Student: The target is a BrnT family toxin from Alphaproteobacteria. Its site combines strands, helices and loops, including the end of the chain, and the binder is an antibody Fv.

Target sequence: MAFGDRIFEDDDHLLIPSIREVDGEERFKVVGIVEEKLFTGVFVWRGDLPRFISVRRSNKGEERTYRTAG

Starting heavy and light chains: VH: EVQLVESGGDLVKPGGSLKLSCAASGFTFSTMAMSWVRQTPDKRLEWVATIWNDGSFKYYPDTVKGRFTISRDNAKNTLYLQMSSLKSEDTAMYYCTRRSIRLGKGGYAFDYWGQGTSVTVSS VL: NIMMTQSPSSLAVSAGEKVTMNCKSSQSLYQSFFGKNFLAWYQQKPGQSPKLLIYWASTRYSGVPDRFTGSGSGTDFTLTISSVQTEDLAVYYCHQNSNFTVDTFGGGTKLEIK

Computed backbone of the complex, before any changes:
Amino acid sequence: MAFGDRIFEDDDHLLIPSIREVDGEERFKVVGIVEEKLFTGVFVWRGDLPRFISVRRSNKGEERTYRTAG
Amino acid sequence: EVQLVESGGDLVKPGGSLKLSCAASGFTFSTMAMSWVRQTPDKRLEWVATIWNDGSFKYYPDTVKGRFTISRDNAKNTLYLQMSSLKSEDTAMYYCTRRSIRLGKGGYAFDYWGQGTSVTVSS
Amino acid sequence: NIMMTQSPSSLAVSAGEKVTMNCKSSQSLYQSFFGKNFLAWYQQKPGQSPKLLIYWASTRYSGVPDRFTGSGSGTDFTLTISSVQTEDLAVYYCHQNSNFTVDTFGGGTKLEIK
Repeated sequence: MAFGDRIFEDDDHLLIPSIREVDGEERFKVVGIVEEKLFTGVFVWRGDLPRFISVRRSNKGEERTYRTAG
Repeated sequence: EVQLVESGGDLVKPGGSLKLSCAASGFTFSTMAMSWVRQTPDKRLEWVATIWNDGSFKYYPDTVKGRFTISRDNAKNTLYLQMSSLKSEDTAMYYCTRRSIRLGKGGYAFDYWGQGTSVTVSS
Repeated sequence: NIMMTQSPSSLAVSAGEKVTMNCKSSQSLYQSFFGKNFLAWYQQKPGQSPKLLIYWASTRYSGVPDRFTGSGSGTDFTLTISSVQTEDLAVYYCHQNSNFTVDTFGGGTKLEIK
């Protein structure tokens, strides 16, 4: 299991479209807590599975959104 | 409580333009994706636009692409729909809707709807 | 585009009866990574805007009475009202959002109370 898959295990995770690359693929961000820390994974769908491009600690804007999105 | 209040609906002639507004309150507007959904006189529902929370992505069905522009002003808690090249088929009640980006709390469904604003396109 | 078809277009029942209405999609709404079908149901009472009843095919939205049950999977979905109340007079719509960017509604099922 990729580390990014664990972000989806947060029942309160956010799923947000990300900026498309020049290759035309739709990208998504998943924002959620793993081991008491907030992470952002940037991924594309490959079939039914996420393929992560990057996984990083969430920035301040993502933290604000995670805290306040309804 | 969440409130969404649409305004700006009117009677316009074919080829005309109109700008709808939706005032949002009772939630942190800037964190939520927002959409417009219309209900035609035959009572069918049709999605017409979505804008993501920071305004970075906008999506439209082919029926309105190129004619409608969704926008938001997060400082004013207001959603907009600029409509141009209006056709009789655009006659509908236009609803402002909210979508949570928290997948597990509503499955990306439309969890709040305004009362609607009526647009009639007629000669 | 995913097409959504609802049946019947209308029906009438007496209060207290069980009601079943159907929604079919032209493509599967199941997303195997989440293990969920991205299908929602809405109720629109006369003179009101729609309100969310069910998401993920079978999860009741907050405040929705337990007489409303969503079921089904893949392309075939059902909304059941176990004991219809007079206030359930409405049009019911199904809605898919399985790709997160495009939304499609069924044509609606009108429920009348005899």

How should I read the comparisons?

Tutor: The structures and binding effects are all model predictions, so experiments might show something different. Numbering is sequential along each chain, with no antibody numbering scheme. Each variant is built on and compared with the reference, the best design so far.

Student: What happens with heavy Ser100Arg, Ile101Thr and Tyr108Arg?

Tutor: Predicted binding is reduced. Heavy Ile101 makes a backbone-to-backbone hydrogen bond with target Leu15, while the threonine bonds to target Gly70 in a shifted pose. Heavy Arg108 loses most of the tyrosine's packing against target Leu15, and heavy Arg100, like the serine, only grazes target Gly70. A looser hold on the target strand is a plausible cause.

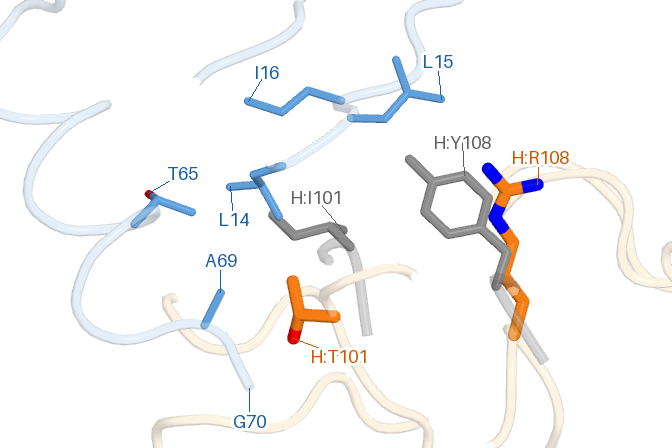
Heavy Ile101Thr and Tyr108Arg near target Leu15 and Gly70, with old side chains gray, new ones orange and target residues blue. Each close-up shows one of several predicted models, with close polar atoms joined by dashes; a bond that most other predictions lack is treated as absent in the text.

Student: What about heavy Phe57Tyr with Arg102Phe?

Tutor: Predicted affinity decreases sharply. In the reference, heavy Phe57 rests on target Ser18, and heavy Arg102 hydrogen-bonds to the backbone of target Asp12, Tyr66 and Ala69. A phenyl ring cannot donate those bonds, which may matter, but the variant has no reliable pose to inspect.

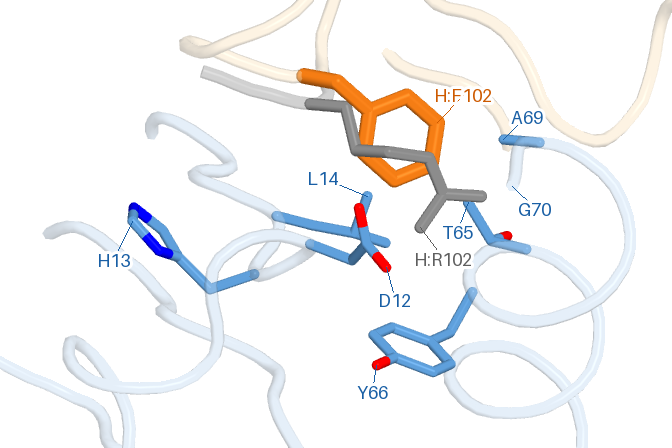
Heavy Arg102Phe with target Asp12, Tyr66 and Ala69.

Student: And light Phe33Glu on its own?

Tutor: It is predicted to bind more weakly. The phenylalanine lies against target Asp5, Phe8, Trp45, Leu49 and Pro50, a mostly hydrophobic patch. Glutamate touches target Pro50 and Phe52 and brings a negative charge close to Asp5. The pose shifts, and light Ser32 loses its hydrogen bond to target Asp48. Lost packing and repulsion probably both contribute.

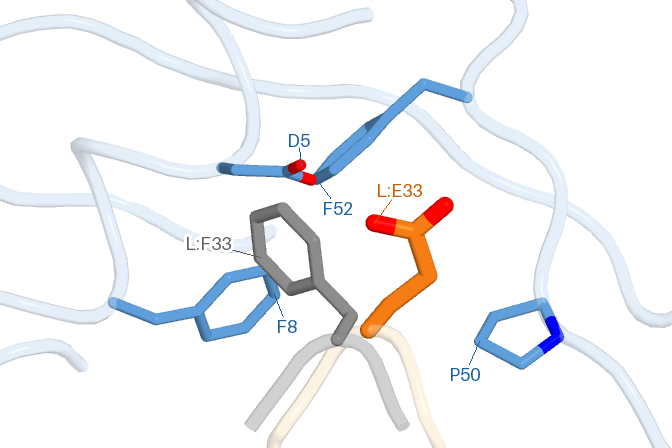
Light Phe33Glu near target Asp5, Phe8, Pro50 and Phe52, with the old binder laid onto the new pose.

Student: How does heavy Phe57Tyr fare with Arg102Glu?

Tutor: It ranks far lower, and the binder cannot be placed with confidence. Glutamate cannot replace arginine as a donor to the target's backbone carbonyls. That is a likely explanation, though heavy Phe57Tyr again comes along and could share the blame.

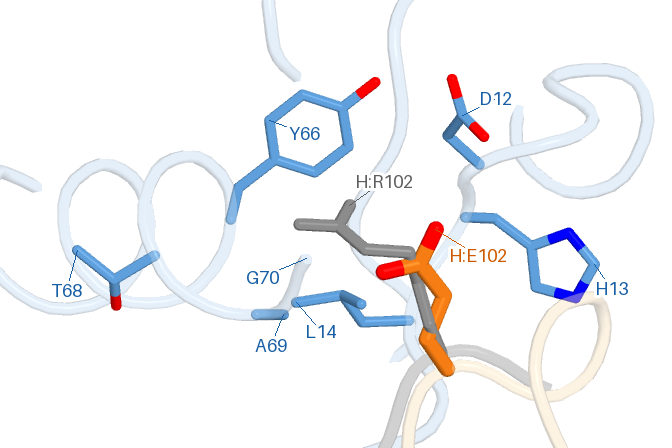
Heavy Arg102Glu with target Asp12, Tyr66 and Ala69.

Student: What do heavy Trp52Tyr and Asn53Val do?

Tutor: Predicted binding is improved, and both mutations enter the reference. Tyrosine sits against target Pro17 as tryptophan does, while valine gives up asparagine's faint contact with target Ile16. The gains appear elsewhere: heavy Arg102, Leu103 and Lys105 pick up packing with target Ala69, His13 and Gly70, respectively. Their loop, CDR-H3, may settle better, but neither mutation can be credited alone.

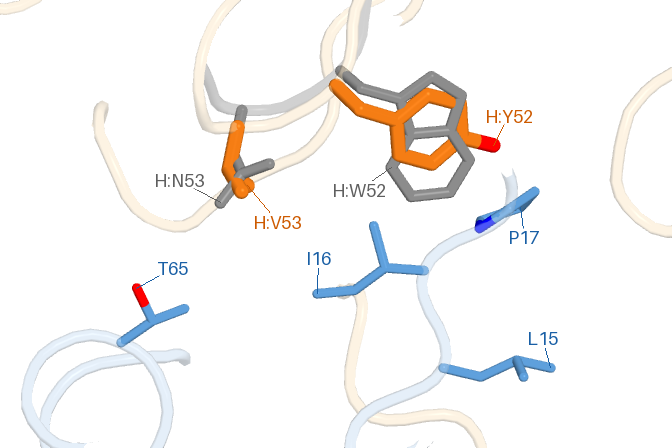
Heavy Trp52Tyr and Asn53Val beside target Ile16 and Pro17.

Student: Suppose heavy Tyr52Trp and Ser100Asn come with light Ser32Glu.

Tutor: That is predicted to destabilize the complex greatly. Tryptophan still meets target Pro17, but heavy Asn100 loses serine's hydrogen bond to the backbone of target Gly70. Light Glu32 replaces a hydrogen bond to target Asp48 with a nearby like charge. Both serines seem to suit their polar partners better.

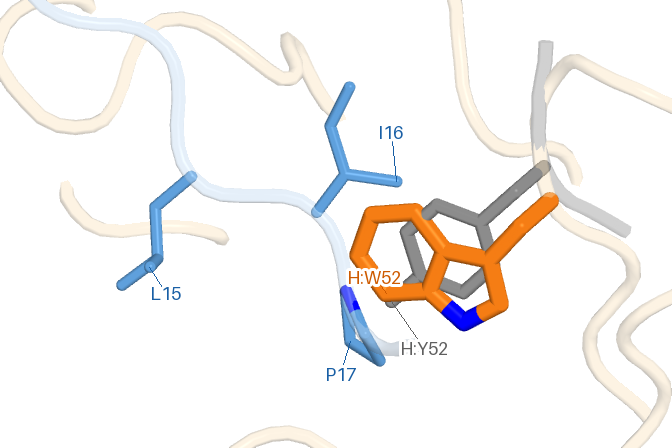
Heavy Tyr52Trp beside target Leu15, Ile16 and Pro17.

Student: What about heavy Ile101Arg with light Phe100Ile?

Tutor: Predicted binding is greatly reduced, and no trustworthy pose emerges. In the reference, heavy Ile101 nestles against target Leu14 and Ile16, while light Phe100 covers target Leu15, Phe28 and Trp45. Adding a charge to one hydrophobic contact and removing a ring from the other could each be costly.

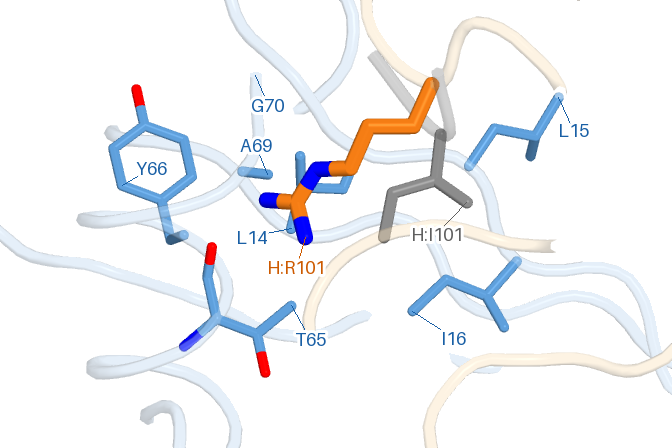
Heavy Ile101Arg near target Leu14, Leu15 and Ile16, with the variant laid onto the earlier design's pose.

Student: And heavy Thr31Ser and Leu103Ile with light Phe33Tyr?

Tutor: Predicted binding is essentially unchanged, so the reference stays. Heavy Ser31 adds a hydrogen bond to target Thr68, and heavy Ile103 keeps the contact with target His13. Light Tyr33 retains the aromatic packing and bonds to target Asp5. New hydrogen bonds need not bring a net gain, perhaps because the partners must give up bonds to water.

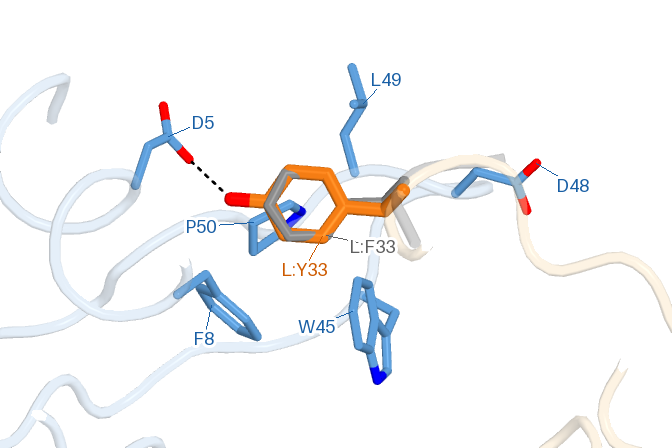
Light Phe33Tyr among target Asp5, Phe8, Trp45 and Pro50.

Student: How do heavy Tyr59Leu, Ile101Asn and Tyr108His compare?

Tutor: Predicted affinity decreases. Heavy Leu59 loses tyrosine's contacts with target Pro17 and Ile19. Heavy Asn101 keeps the backbone bond to target Leu15 but not the packing on Leu14 and Ile16. Heavy His108 reaches target Pro17 but no longer holds Leu15. Backbone pairing apparently needs side-chain packing around it.

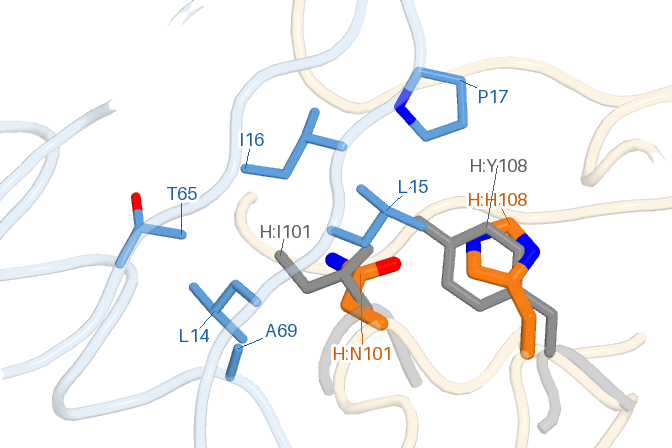
Heavy Ile101Asn and Tyr108His along target Leu14 to Pro17.

Student: What follows from heavy Thr31Phe and Tyr108Phe with light Phe33Met?

Tutor: The variant is predicted to bind much more weakly. Heavy residue 31 moves from target Thr68 and Ala69 to Arg64 and Thr65. Heavy Phe108 keeps its packing but lacks the hydroxyl that bonds to the backbone of target Leu15, while light Met33 still covers the hydrophobic patch. Heavy Ser100 also loses its bond to target Gly70, so the cost may be spread around.

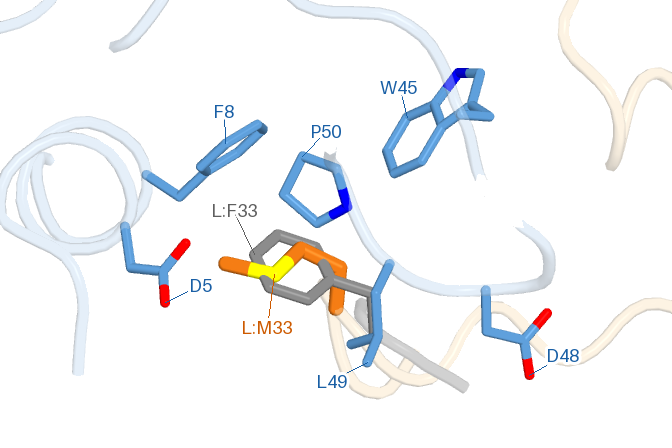
Light Phe33Met among target Asp5, Phe8, Trp45 and Pro50.

Student: What about heavy Tyr52Ile, Arg102Tyr and Tyr108Gly?

Tutor: This variant ranks far lower, with no dependable pose. It removes two rings that lie against target Pro17, along with the arginine that bridges target Asp12, Tyr66 and Ala69. Any of these losses could matter.

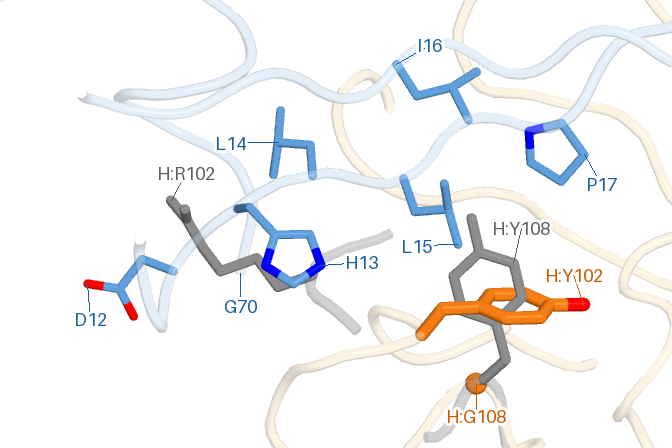
Heavy Arg102Tyr and Tyr108Gly near target Asp12, Leu15 and Pro17, with the variant laid onto the earlier design's pose.

Student: And heavy Arg102Lys with Tyr108Pro?

Tutor: Predicted affinity decreases steeply. Lysine keeps the charge and the bond to the backbone of target Ala69, but loses those to Asp12 and Tyr66. Proline gives up tyrosine's hold on target Leu15 and Pro17. Arginine's branched tip may offer more than charge, although the proline could also account for the decline.

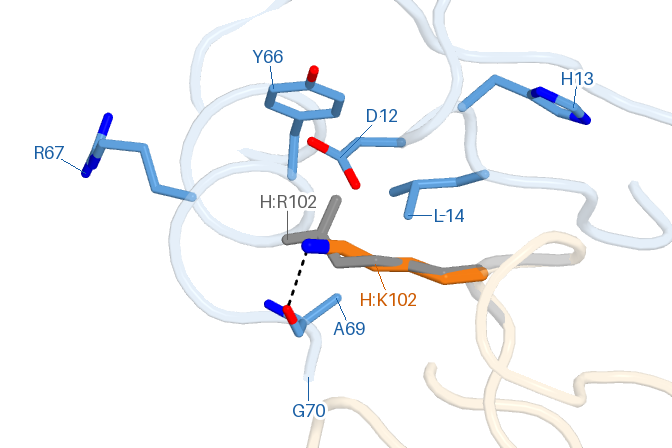
Heavy Arg102Lys with target Asp12, Tyr66 and Ala69.

Student: What does heavy Lys105Tyr do alone?

Tutor: It ranks about level with the reference and is not kept. Either side chain leans on target Gly70, and light Thr101 gains a contact with target Glu26. The lysine's charge appears dispensable in this setting.

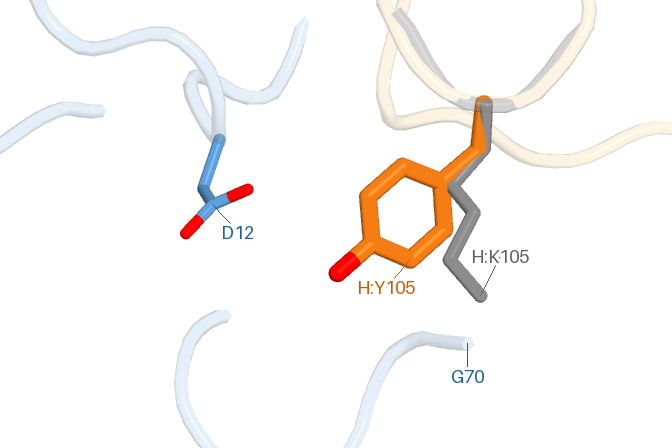
Heavy Lys105Tyr near target Asp12 and Gly70.

Student: And heavy Phe57Ser?

Tutor: Predicted affinity increases, making this the reference. Phenylalanine rests on target Ser18, whereas serine only brushes Pro17, Ser18 and Ile19. Light Thr101 gains contact with target Glu26, but that also happens with heavy Lys105Tyr, to no benefit. The contacts do not readily explain the gain; perhaps less bulk lets neighboring residues fit better.

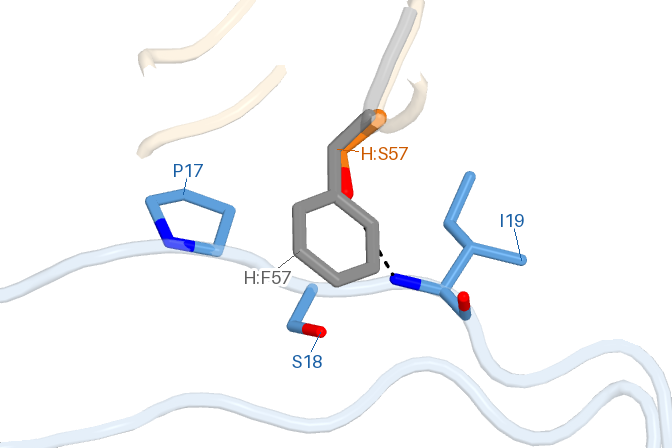
Heavy Phe57Ser beside target Pro17, Ser18 and Ile19.

Student: How about heavy Asp54Pro?

Tutor: Predicted binding is about the same, and the reference keeps aspartate. That residue only skims target Ser18, and proline has no lasting contact. Heavy Arg102 loses packing with target Asp12, and heavy Leu103 a backbone bond to target His13, without evident cost.

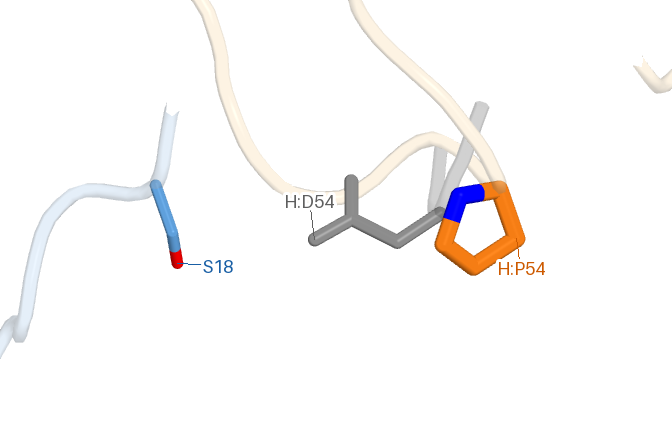
Heavy Asp54Pro near target Ser18.

Student: What happens with heavy Tyr52Leu?

Tutor: It is predicted to destabilize the complex. Leucine still touches target Pro17, but heavy Thr31, Tyr59 and Arg102 lose packing with target Thr68, Pro17 and Ala69, respectively. Flat aromatic rings stack well against proline, and this one may also help seat the surrounding loops.

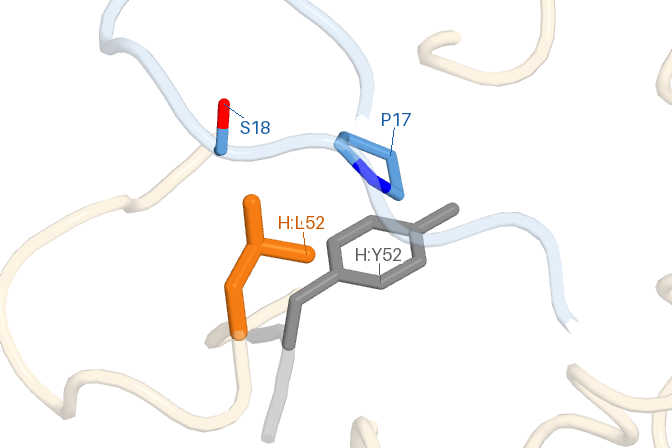
Heavy Tyr52Leu beside target Pro17 and Ser18.

Student: And heavy Tyr59Trp with light Phe33Ser?

Tutor: Predicted binding is strongly reduced, and the pose is too uncertain to read. In the reference, heavy Tyr59 contacts target Pro17 and Ile19 and hydrogen-bonds to Glu26, an arrangement tryptophan may not fit. Serine is probably too small to replace light Phe33 against target Phe8, Trp45 and Pro50.

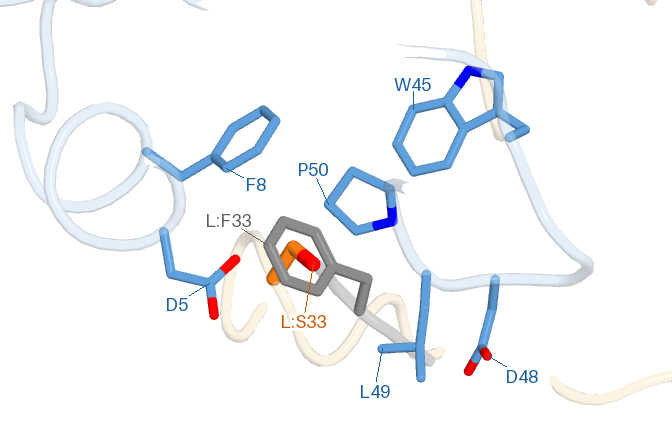
Light Phe33Ser with target Phe8, Trp45 and Pro50.

Student: What about heavy Thr31Ser with light Phe33Tyr and Ser98Arg?

Tutor: The variant is predicted to bind more tightly and becomes the reference. Heavy Ser31 and light Tyr33 again add hydrogen bonds to target Thr68 and Asp5. Light Ser98 has no stable target contact, but arginine there forms a salt bridge with target Asp48, which light Gln31 and Ser32 also engage further. The first two mutations are neutral alongside heavy Leu103Ile, which points toward the salt bridge, though the backgrounds differ and no variant isolates it.

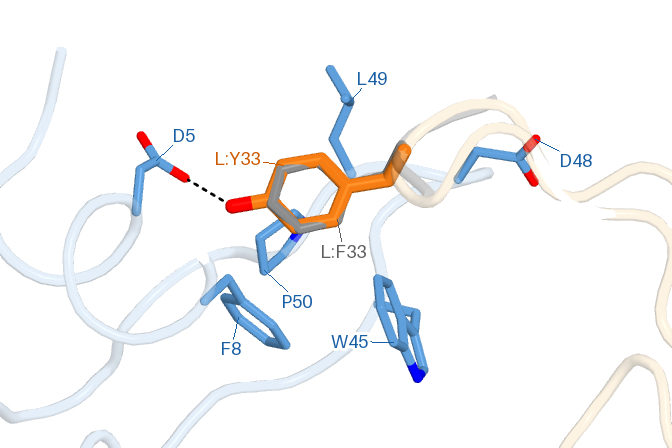
Light Phe33Tyr among target Asp5, Phe8, Trp45, Asp48 and Pro50.

Student: Which design is best overall?

Tutor: This reference, which carries heavy Thr31Ser, Trp52Tyr, Asn53Val and Phe57Ser, plus light Phe33Tyr and Ser98Arg. It ranks far higher than the start, and its interface is predicted with confidence.

Final heavy and light chains: VH: EVQLVESGGDLVKPGGSLKLSCAASGFTFSSMAMSWVRQTPDKRLEWVATIYVDGSSKYYPDTVKGRFTISRDNAKNTLYLQMSSLKSEDTAMYYCTRRSIRLGKGGYAFDYWGQGTSVTVSS VL: NIMMTQSPSSLAVSAGEKVTMNCKSSQSLYQSYFGKNFLAWYQQKPGQSPKLLIYWASTRYSGVPDRFTGSGSGTDFTLTISSVQTEDLAVYYCHQNRNFTVDTFGGGTKLEIK

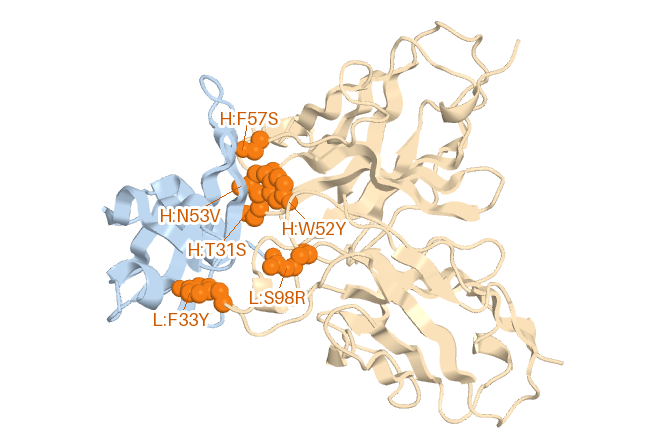
The whole final complex, with the target pale blue, the binder pale orange and side chains that differ from the start as orange spheres.

Student: So what does this target want from a binder?

Tutor: The predictions favor holding the target strand around Leu15 by both backbone and side chains. Heavy Ile101 supplies backbone pairing and hydrophobic packing, heavy Tyr108 a ring and a hydroxyl, and heavy Arg102 hydrogen bonds to the target backbone at Asp12, Tyr66 and Ala69. Every variant that replaces one of these ranks lower, though always with other mutations present. Around target Pro17, the favored set is tyrosine at heavy 52 and 59 with a small serine at heavy 57. Heavy 54 and 105 tolerate the replacements tried.

On the light chain, the predictions favor aromatic residues at 33, 34 and 100 over the hydrophobic surface around target Trp45, with light Ser32 and Arg98 offering a hydrogen bond and a positive charge to target Asp48. They argue against acidic side chains near target Asp5 or Asp48, polar or charged ones at heavy 101, and losing the rings at heavy 52, heavy 108 or light 33.